Editing a helical minibinder against a sigma-70 region 2 domain protein

The target is an RNA polymerase sigma-70 region 2 domain-containing protein from a Clostridiaceae bacterium.

Target sequence: MNDYERELIKSARNGNVAAYEELIKPHQSRIYSFMFSKCGNEFEASQLTQEVFVKVFESLVSKRVSSSLICYIYRCANEISQQTGCISKEKVLIANM

Starting binder sequence: DERRRRRRRLRRSLQEAGRRAEREMREELAELARSGGASPRQVRRIRRRYSFRARLIARLYQRASAQD

Structure prediction before any mutation:
Amino acid sequence: MNDYERELIKSARNGNVAAYEELIKPHQSRIYSFMFSKCGNEFEASQLTQEVFVKVFESLVSKRVSSSLICYIYRCANEISQQTGCISKEKVLIANM
Amino acid sequence: DERRRRRRRLRRSLQEAGRRAEREMREELAELARSGGASPRQVRRIRRRYSFRARLIARLYQRASAQD
Repeated sequence: MNDYERELIKSARNGNVAAYEELIKPHQSRIYSFMFSKCGNEFEASQLTQEVFVKVFESLVSKRVSSSLICYIYRCANEISQQTGCISKEKVLIANM
Repeated sequence: DERRRRRRRLRRSLQEAGRRAEREMREELAELARSGGASPRQVRRIRRRYSFRARLIARLYQRASAQD
């Protein structure tokens, strides 16, 4: 983690949305691809990706991120995909029955 | 109190971010048009990217407003 990223994190913790946008910009497409691999649907993948970054922002502002921000982003993505990805799969299976 | 003041600053920051996203989209579309005409596919790609930003900002604004 470099000094620029460290300053962006400080600013984002204080509610600076521009700093937050800079922090998440390099990760958006990778998180989207992960979600798409789970649900196979552009709309759902976009919605799940947004949920990840909403949760990350709220955790940052509440100062609940104690590890690397990158690690926390991926942990949130995994947790969210397990909750809604399973629901989406089950919904598709039920509809095909 | 301090929590309420922080929330107000956050809401203003989110409004600014929304206006900035709109400006950036319009500038990107204008540049695409100047560079030889925009295909519908390129226009849709740009609009989709900025639509994602706008929806994220709106969700954060909604949550910040619900804390009254």

Nothing here has been measured in the lab, so every structure and every effect on binding is a computed prediction.

We look first at A17Y+R59T, and the predicted call is a large drop in binding. In the parent, the binder's A17, on helix 1, rests against target V17, while R59, on helix 2, hydrogen bonds to target Q50 and lies across Q50 and V54. The mutant cannot be placed reliably on the target. Tyrosine may be too big for the alanine's space, and threonine lacks arginine's reach, but either edit could be responsible. The starting design remains the parent.

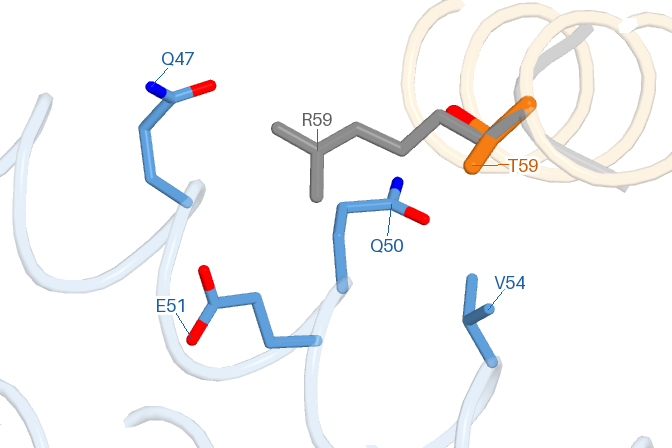
R59T near target Q47, Q50, E51 and V54, with the old side chain in gray, the new one in orange and target residues in blue. Only one of the repeated predictions is pictured each time, with dashes for its possible hydrogen bonds; only those that persist from model to model count as bonds in the text.

The R53Q+L56R pair is predicted to reduce affinity sharply. The binder's R53 forms a salt bridge with target E21, and its L56 sits against target F53 and V54. Glutamine removes the charge from that bridge, and arginine brings a charge to a hydrophobic patch. Both are plausible costs, though with no dependable model of this complex we cannot apportion them.

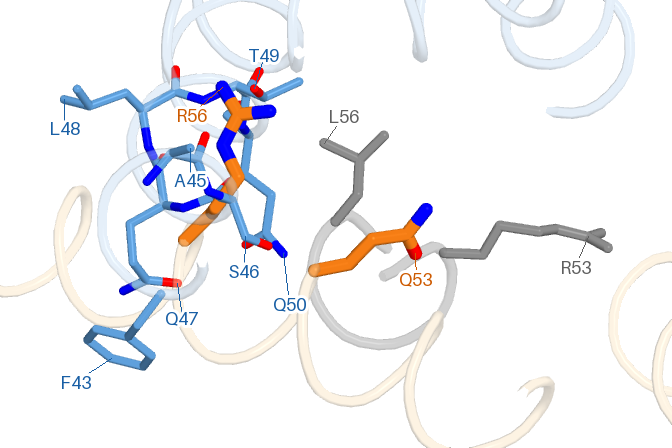
L56R and R53Q, with the mutant laid onto the parent's pose, and target residues including F43, S46, T49 and Q50.

For F52H+L60E, the computed call is much worse. The parent's F52 lies over target Q28, T49 and Q50, and its L60 meets target V54 and F57. Again the binding mode becomes uncertain. I suspect the glutamate, since a carboxylate is costly to bury against valine and phenylalanine, but the more polar ring at 52 arrives with it and may contribute.

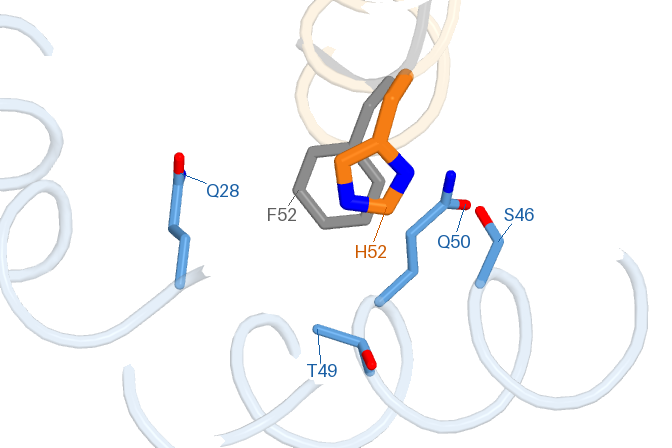
F52H, with the mutant laid onto the parent's pose, near target Q28, S46, T49 and Q50.

Basically, L14T+R20Y pushes predicted binding far downward. Both positions are on helix 1, where L14 touches target V17 and R20 pairs with target E21. Threonine is more polar than leucine and less comfortable in a helix, and tyrosine cannot make a salt bridge. The mutant has no convincing placement, so these remain chemical guesses.

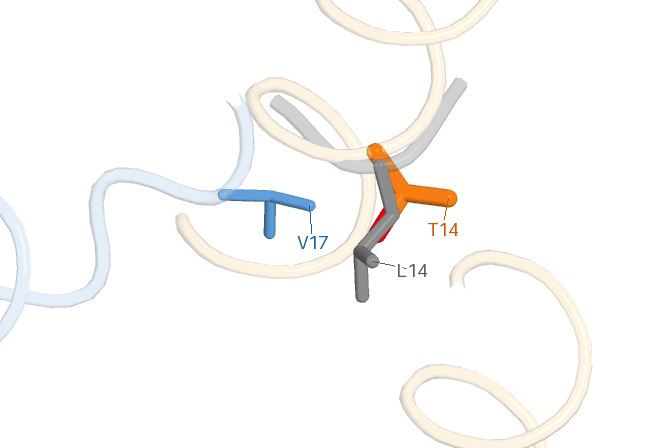
L14T beside target V17.

With L14A+F52V in place, the binder is predicted to outbind the parent. A14 keeps the contact that leucine had with target V17, while V52 gives up the ring's spread over target Q28, T49 and Q50 and only grazes Q50. Meanwhile, helix 1 gains contacts: S13 with target N16, and both E16 and A17 with target A18. Smaller side chains may let the helices settle more closely, although neither edit can claim the gain alone. Both are carried forward in the new parent.

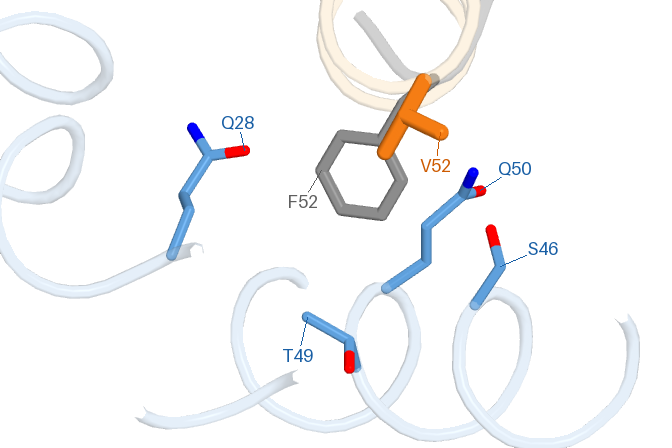
F52V with target Q28, S46, T49 and Q50.

Next comes L56I+R59A, and the predicted call is enhanced binding. In this parent, L56 touches target Q50 and F53; isoleucine keeps those and also reaches I24 and Q28. A59 still touches target Q50 but loses the arginine's hydrogen bond there and its contact with V54. Elsewhere, the binder's R48 and V52 pick up target Y32, and L10 picks up target V17. The isoleucine seems to fit this partly hydrophobic surface well, but the credit belongs to the pair, and this mutant becomes the parent.

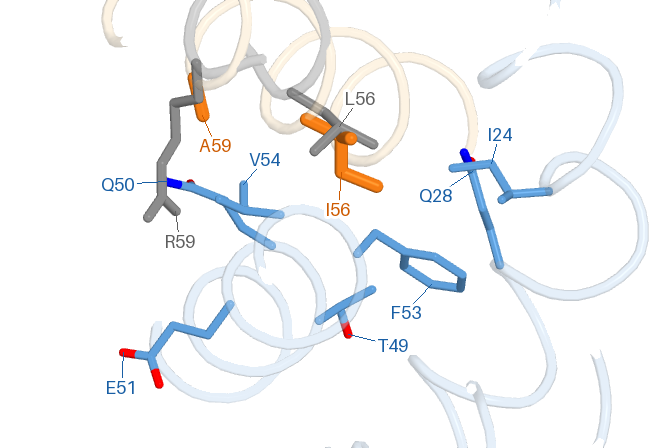
L56I and R59A among target I24, Q28, Q50, F53 and V54.

The A17S+R20F pair lowers modelled affinity by a wide margin. A17 is nestled against target V17 and A18, whereas serine hydrogen bonds to target E21 instead. R20 bridges to target E21 and E22 and hydrogen bonds to the backbone of A18; phenylalanine can do none of that and merely brushes target K25. Further along helix 1, L10 loses target V17 and F57, and S13 loses its contact with N16. The new hydrogen bond looks like poor compensation for a loosened helix.

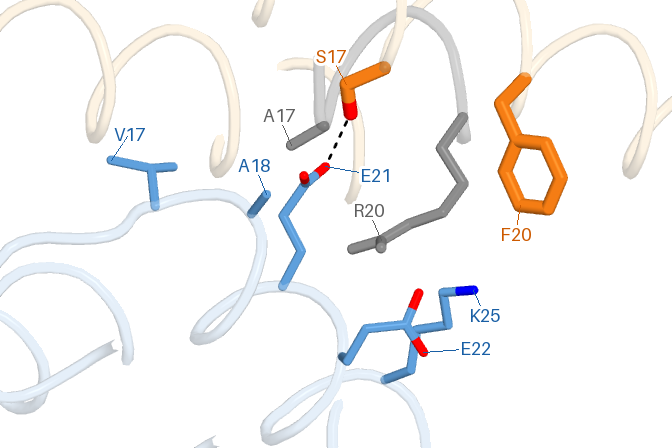
A17S and R20F with target V17, A18, E21, E22 and K25.

For A17S alone, the computed call is much worse. The serine makes only glancing contact with target V17, A18 and E21, and the binder's S13, A14 and E16 lose their contacts with target N16, V17 and A18, respectively. So this small edit is enough for a large loss, and the previous mutant tells us little about R20F. My reading is that a hydroxyl suits this close, nonpolar spot poorly, and that the neighbouring contacts depend on its fit.

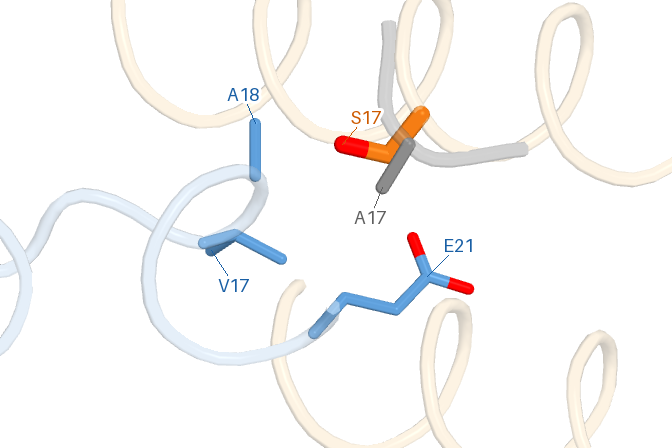
A17S beside target V17, A18 and E21.

In short, V52M+R53E sends predicted binding steeply downward. Methionine keeps the valine's contacts with target Y32 and T49 and adds Q28, so nothing obvious goes missing there. At 53, the arginine lies along target K25, despite their like charges, and bridges to E21; glutamate replaces that bridge with a negative charge close to E21. The binder's R20 loses its own bridge to E21 too. Charge reversal is the likelier culprit, though it is not tested alone.

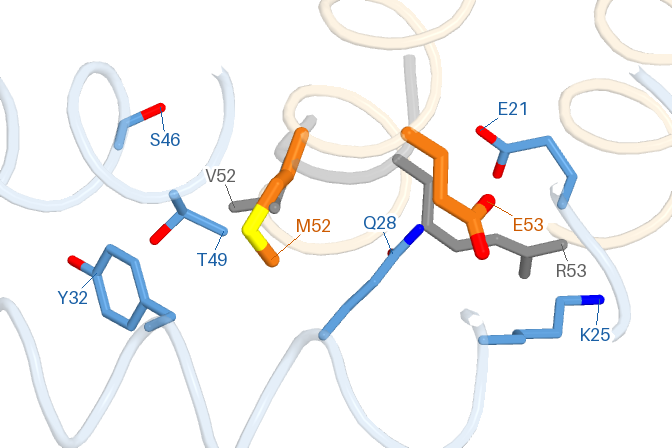
V52M and R53E with target E21, K25, Q28, Y32 and T49.

With S13T+A54R in place, the binder is expected to fall far short of the parent. S13 fits against target N16 and V17 and hydrogen bonds to the V17 backbone. Threonine loses that bond and only skims N16 and A18, while the binder's L10 and A14 both come away from V17. Position 54 has no lasting target contact as either alanine or arginine. That points to threonine's extra methyl crowding a tight site, although an indirect effect of A54R is possible.

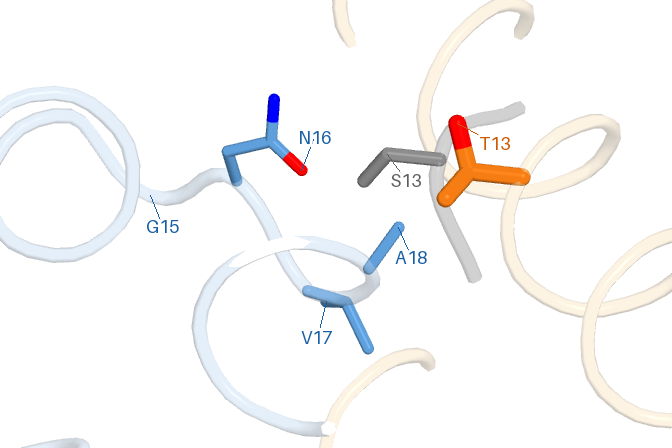
S13T with target G15, N16, V17 and A18.

Turning to L10Y+R53Y, the predicted call is severely reduced binding. The parent's L10 sits between target V17 and F57, and its R53 supplies a salt bridge to target E21. One tyrosine adds bulk and a hydroxyl to a hydrophobic contact, and the other removes a favourable charge. No trustworthy arrangement emerges for the mutant, so we cannot tell which matters more.

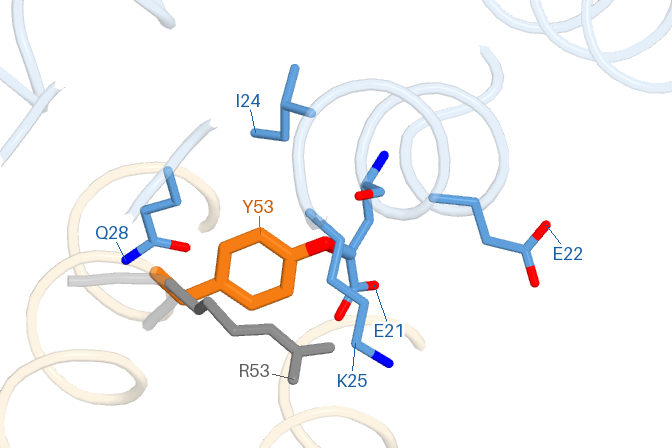
R53Y with target E21, E22, I24, K25 and Q28.

The A59V substitution is predicted to cost a great deal of affinity. Alanine touches target Q50, and valine touches V54 instead. The effect extends to the other helix, where L10 loses target V17 and F57 and S13 loses its contact with N16. Size alone is an unlikely explanation, since earlier parents had arginine here. More probably, branching right next to the backbone shifts how the binder sits, a feature valine shares with the threonine of the first mutant.

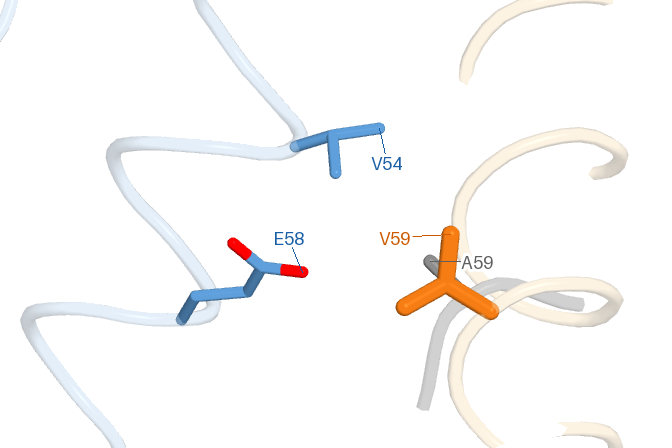
A59V, with the parent laid onto the mutant's pose, near target V54 and E58.

For R55Y, the computed call is much worse. The arginine, on helix 2, lies against target S46 and hydrogen bonds to Q50, and with tyrosine the complex can no longer be modelled with confidence. As a single edit, this shows that the position is sensitive. A flexible, polar side chain may suit that surface better than a rigid ring, but there are no new contacts to check the idea against.

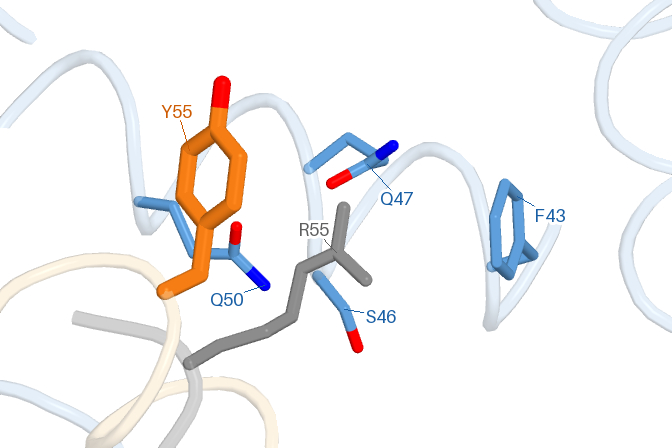
R55Y with target F43, S46, Q47 and Q50.

Basically, S13I+R55T drives predicted binding a long way down. Isoleucine removes the hydroxyl that is well placed to bond with the target's V17 backbone, and threonine is probably too short to reproduce the arginine's contacts with target S46 and Q50. The mutant's position on the target is unresolved. The result agrees with the earlier losses involving 13 and 55 without separating them.

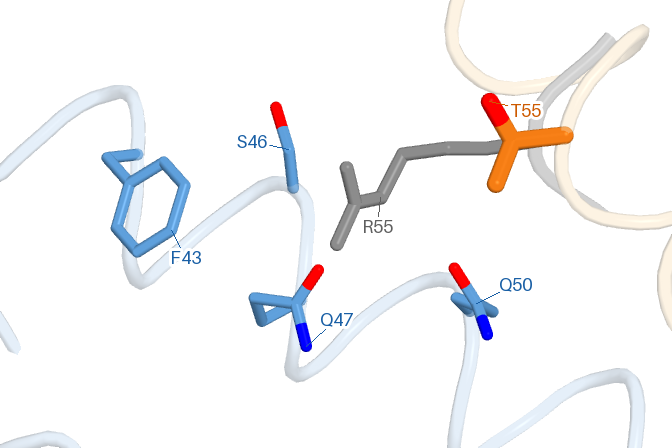
R55T with target F43, S46, Q47 and Q50.

With L10I in place, the binder is predicted to outbind the parent. Isoleucine keeps the leucine's contacts with target V17 and F57 and adds G15. Two hydrogen bonds to the target backbone appear nearby, from R9 to N14 and from S13 to G15, while the binder's E16 loses target A18. The side chain is equally large and still hydrophobic, so its shape presumably lets helix 1 lie more snugly along the target's G15–N16 loop. This edit earns the gain by itself and joins the parent.

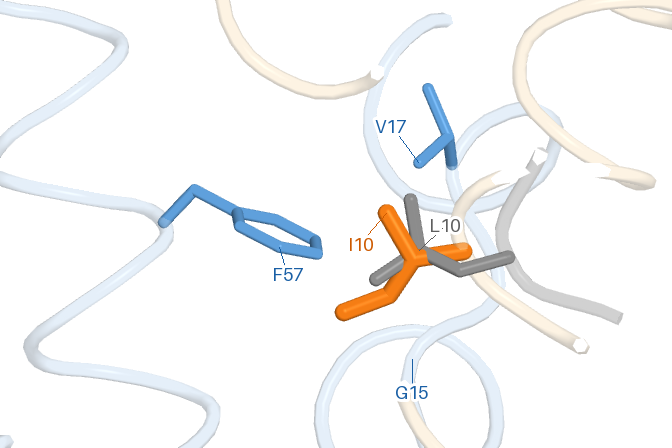
L10I with target G15, V17 and F57.

We then look at A54M+A59K, and the predicted call is essentially no change in binding. Methionine at 54, like alanine, has no persistent contact with the target. Lysine at 59 keeps target Q50 and adds V54, and the binder's R55 now bonds to Q50 through backbone in place of its earlier hydrogen bond. These rearrangements bring no evident advantage, and the parent stays.

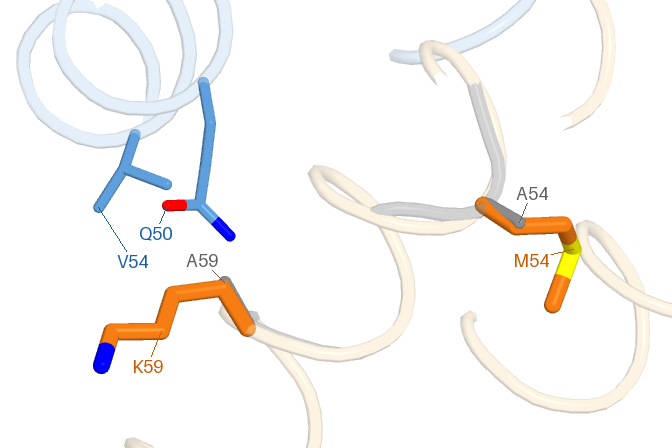
A59K and A54M, shown with target Q50 and V54.

The A59K substitution alone is about neutral for predicted affinity. Lysine again touches target Q50 and V54, where alanine touches only Q50, and R55 loses its contact with target S46. A54M therefore seems to have mattered little. Lysine and valine both reach V54 with very different outcomes, which supports the idea that position 59 accepts length more readily than branching near the backbone. The edit is not kept.

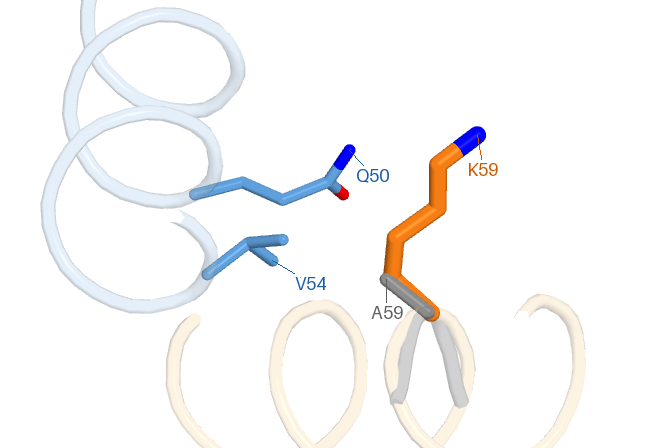
A59K beside target Q50 and V54.

The best design overall is the parent carrying L10I+L14A+F52V+L56I+R59A. It is predicted to bind far better than the starting design, and its interface is modelled with confidence.

Final binder sequence: DERRRRRRRIRRSAQEAGRRAEREMREELAELARSGGASPRQVRRIRRRYSVRARIIAALYQRASAQD

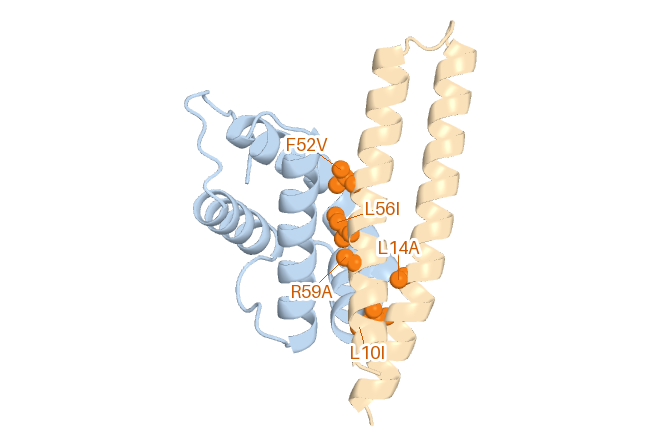
The whole final complex, with the target in pale blue, the binder in pale orange and the side chains that differ from the start as orange spheres.

The predictions favor a binder whose first helix fits closely around target V17 and the adjacent loop. That calls for isoleucine at 10 against target G15, V17 and F57, a small hydrogen-bonding serine at 13, and alanines at 14 and 17. On helix 2, they favor aliphatic side chains: V52 against target Y32 and T49, I56 against target I24, Q28, Q50 and F53, and L60 against target V17, Y20, V54 and F57. Position 59 does about equally well with alanine or lysine. The gains at 14, 52, 56 and 59 come from paired edits, so their individual shares are unknown.

Around this core, the modelled interface uses arginines: R20, R48, R53 and R63 pair with target E22, E42, E21 and E58, respectively, and R55 meets target S46 and Q50. R48 and R63 are never varied, so their role rests on the structure alone. The clearest things to avoid are serine at 17, valine at 59 and tyrosine at 55, each a large predicted loss by itself. With less certainty, the predictions also argue against branched side chains at 13, charges at 56 or 60, and giving up the positive charge at 20 or 53.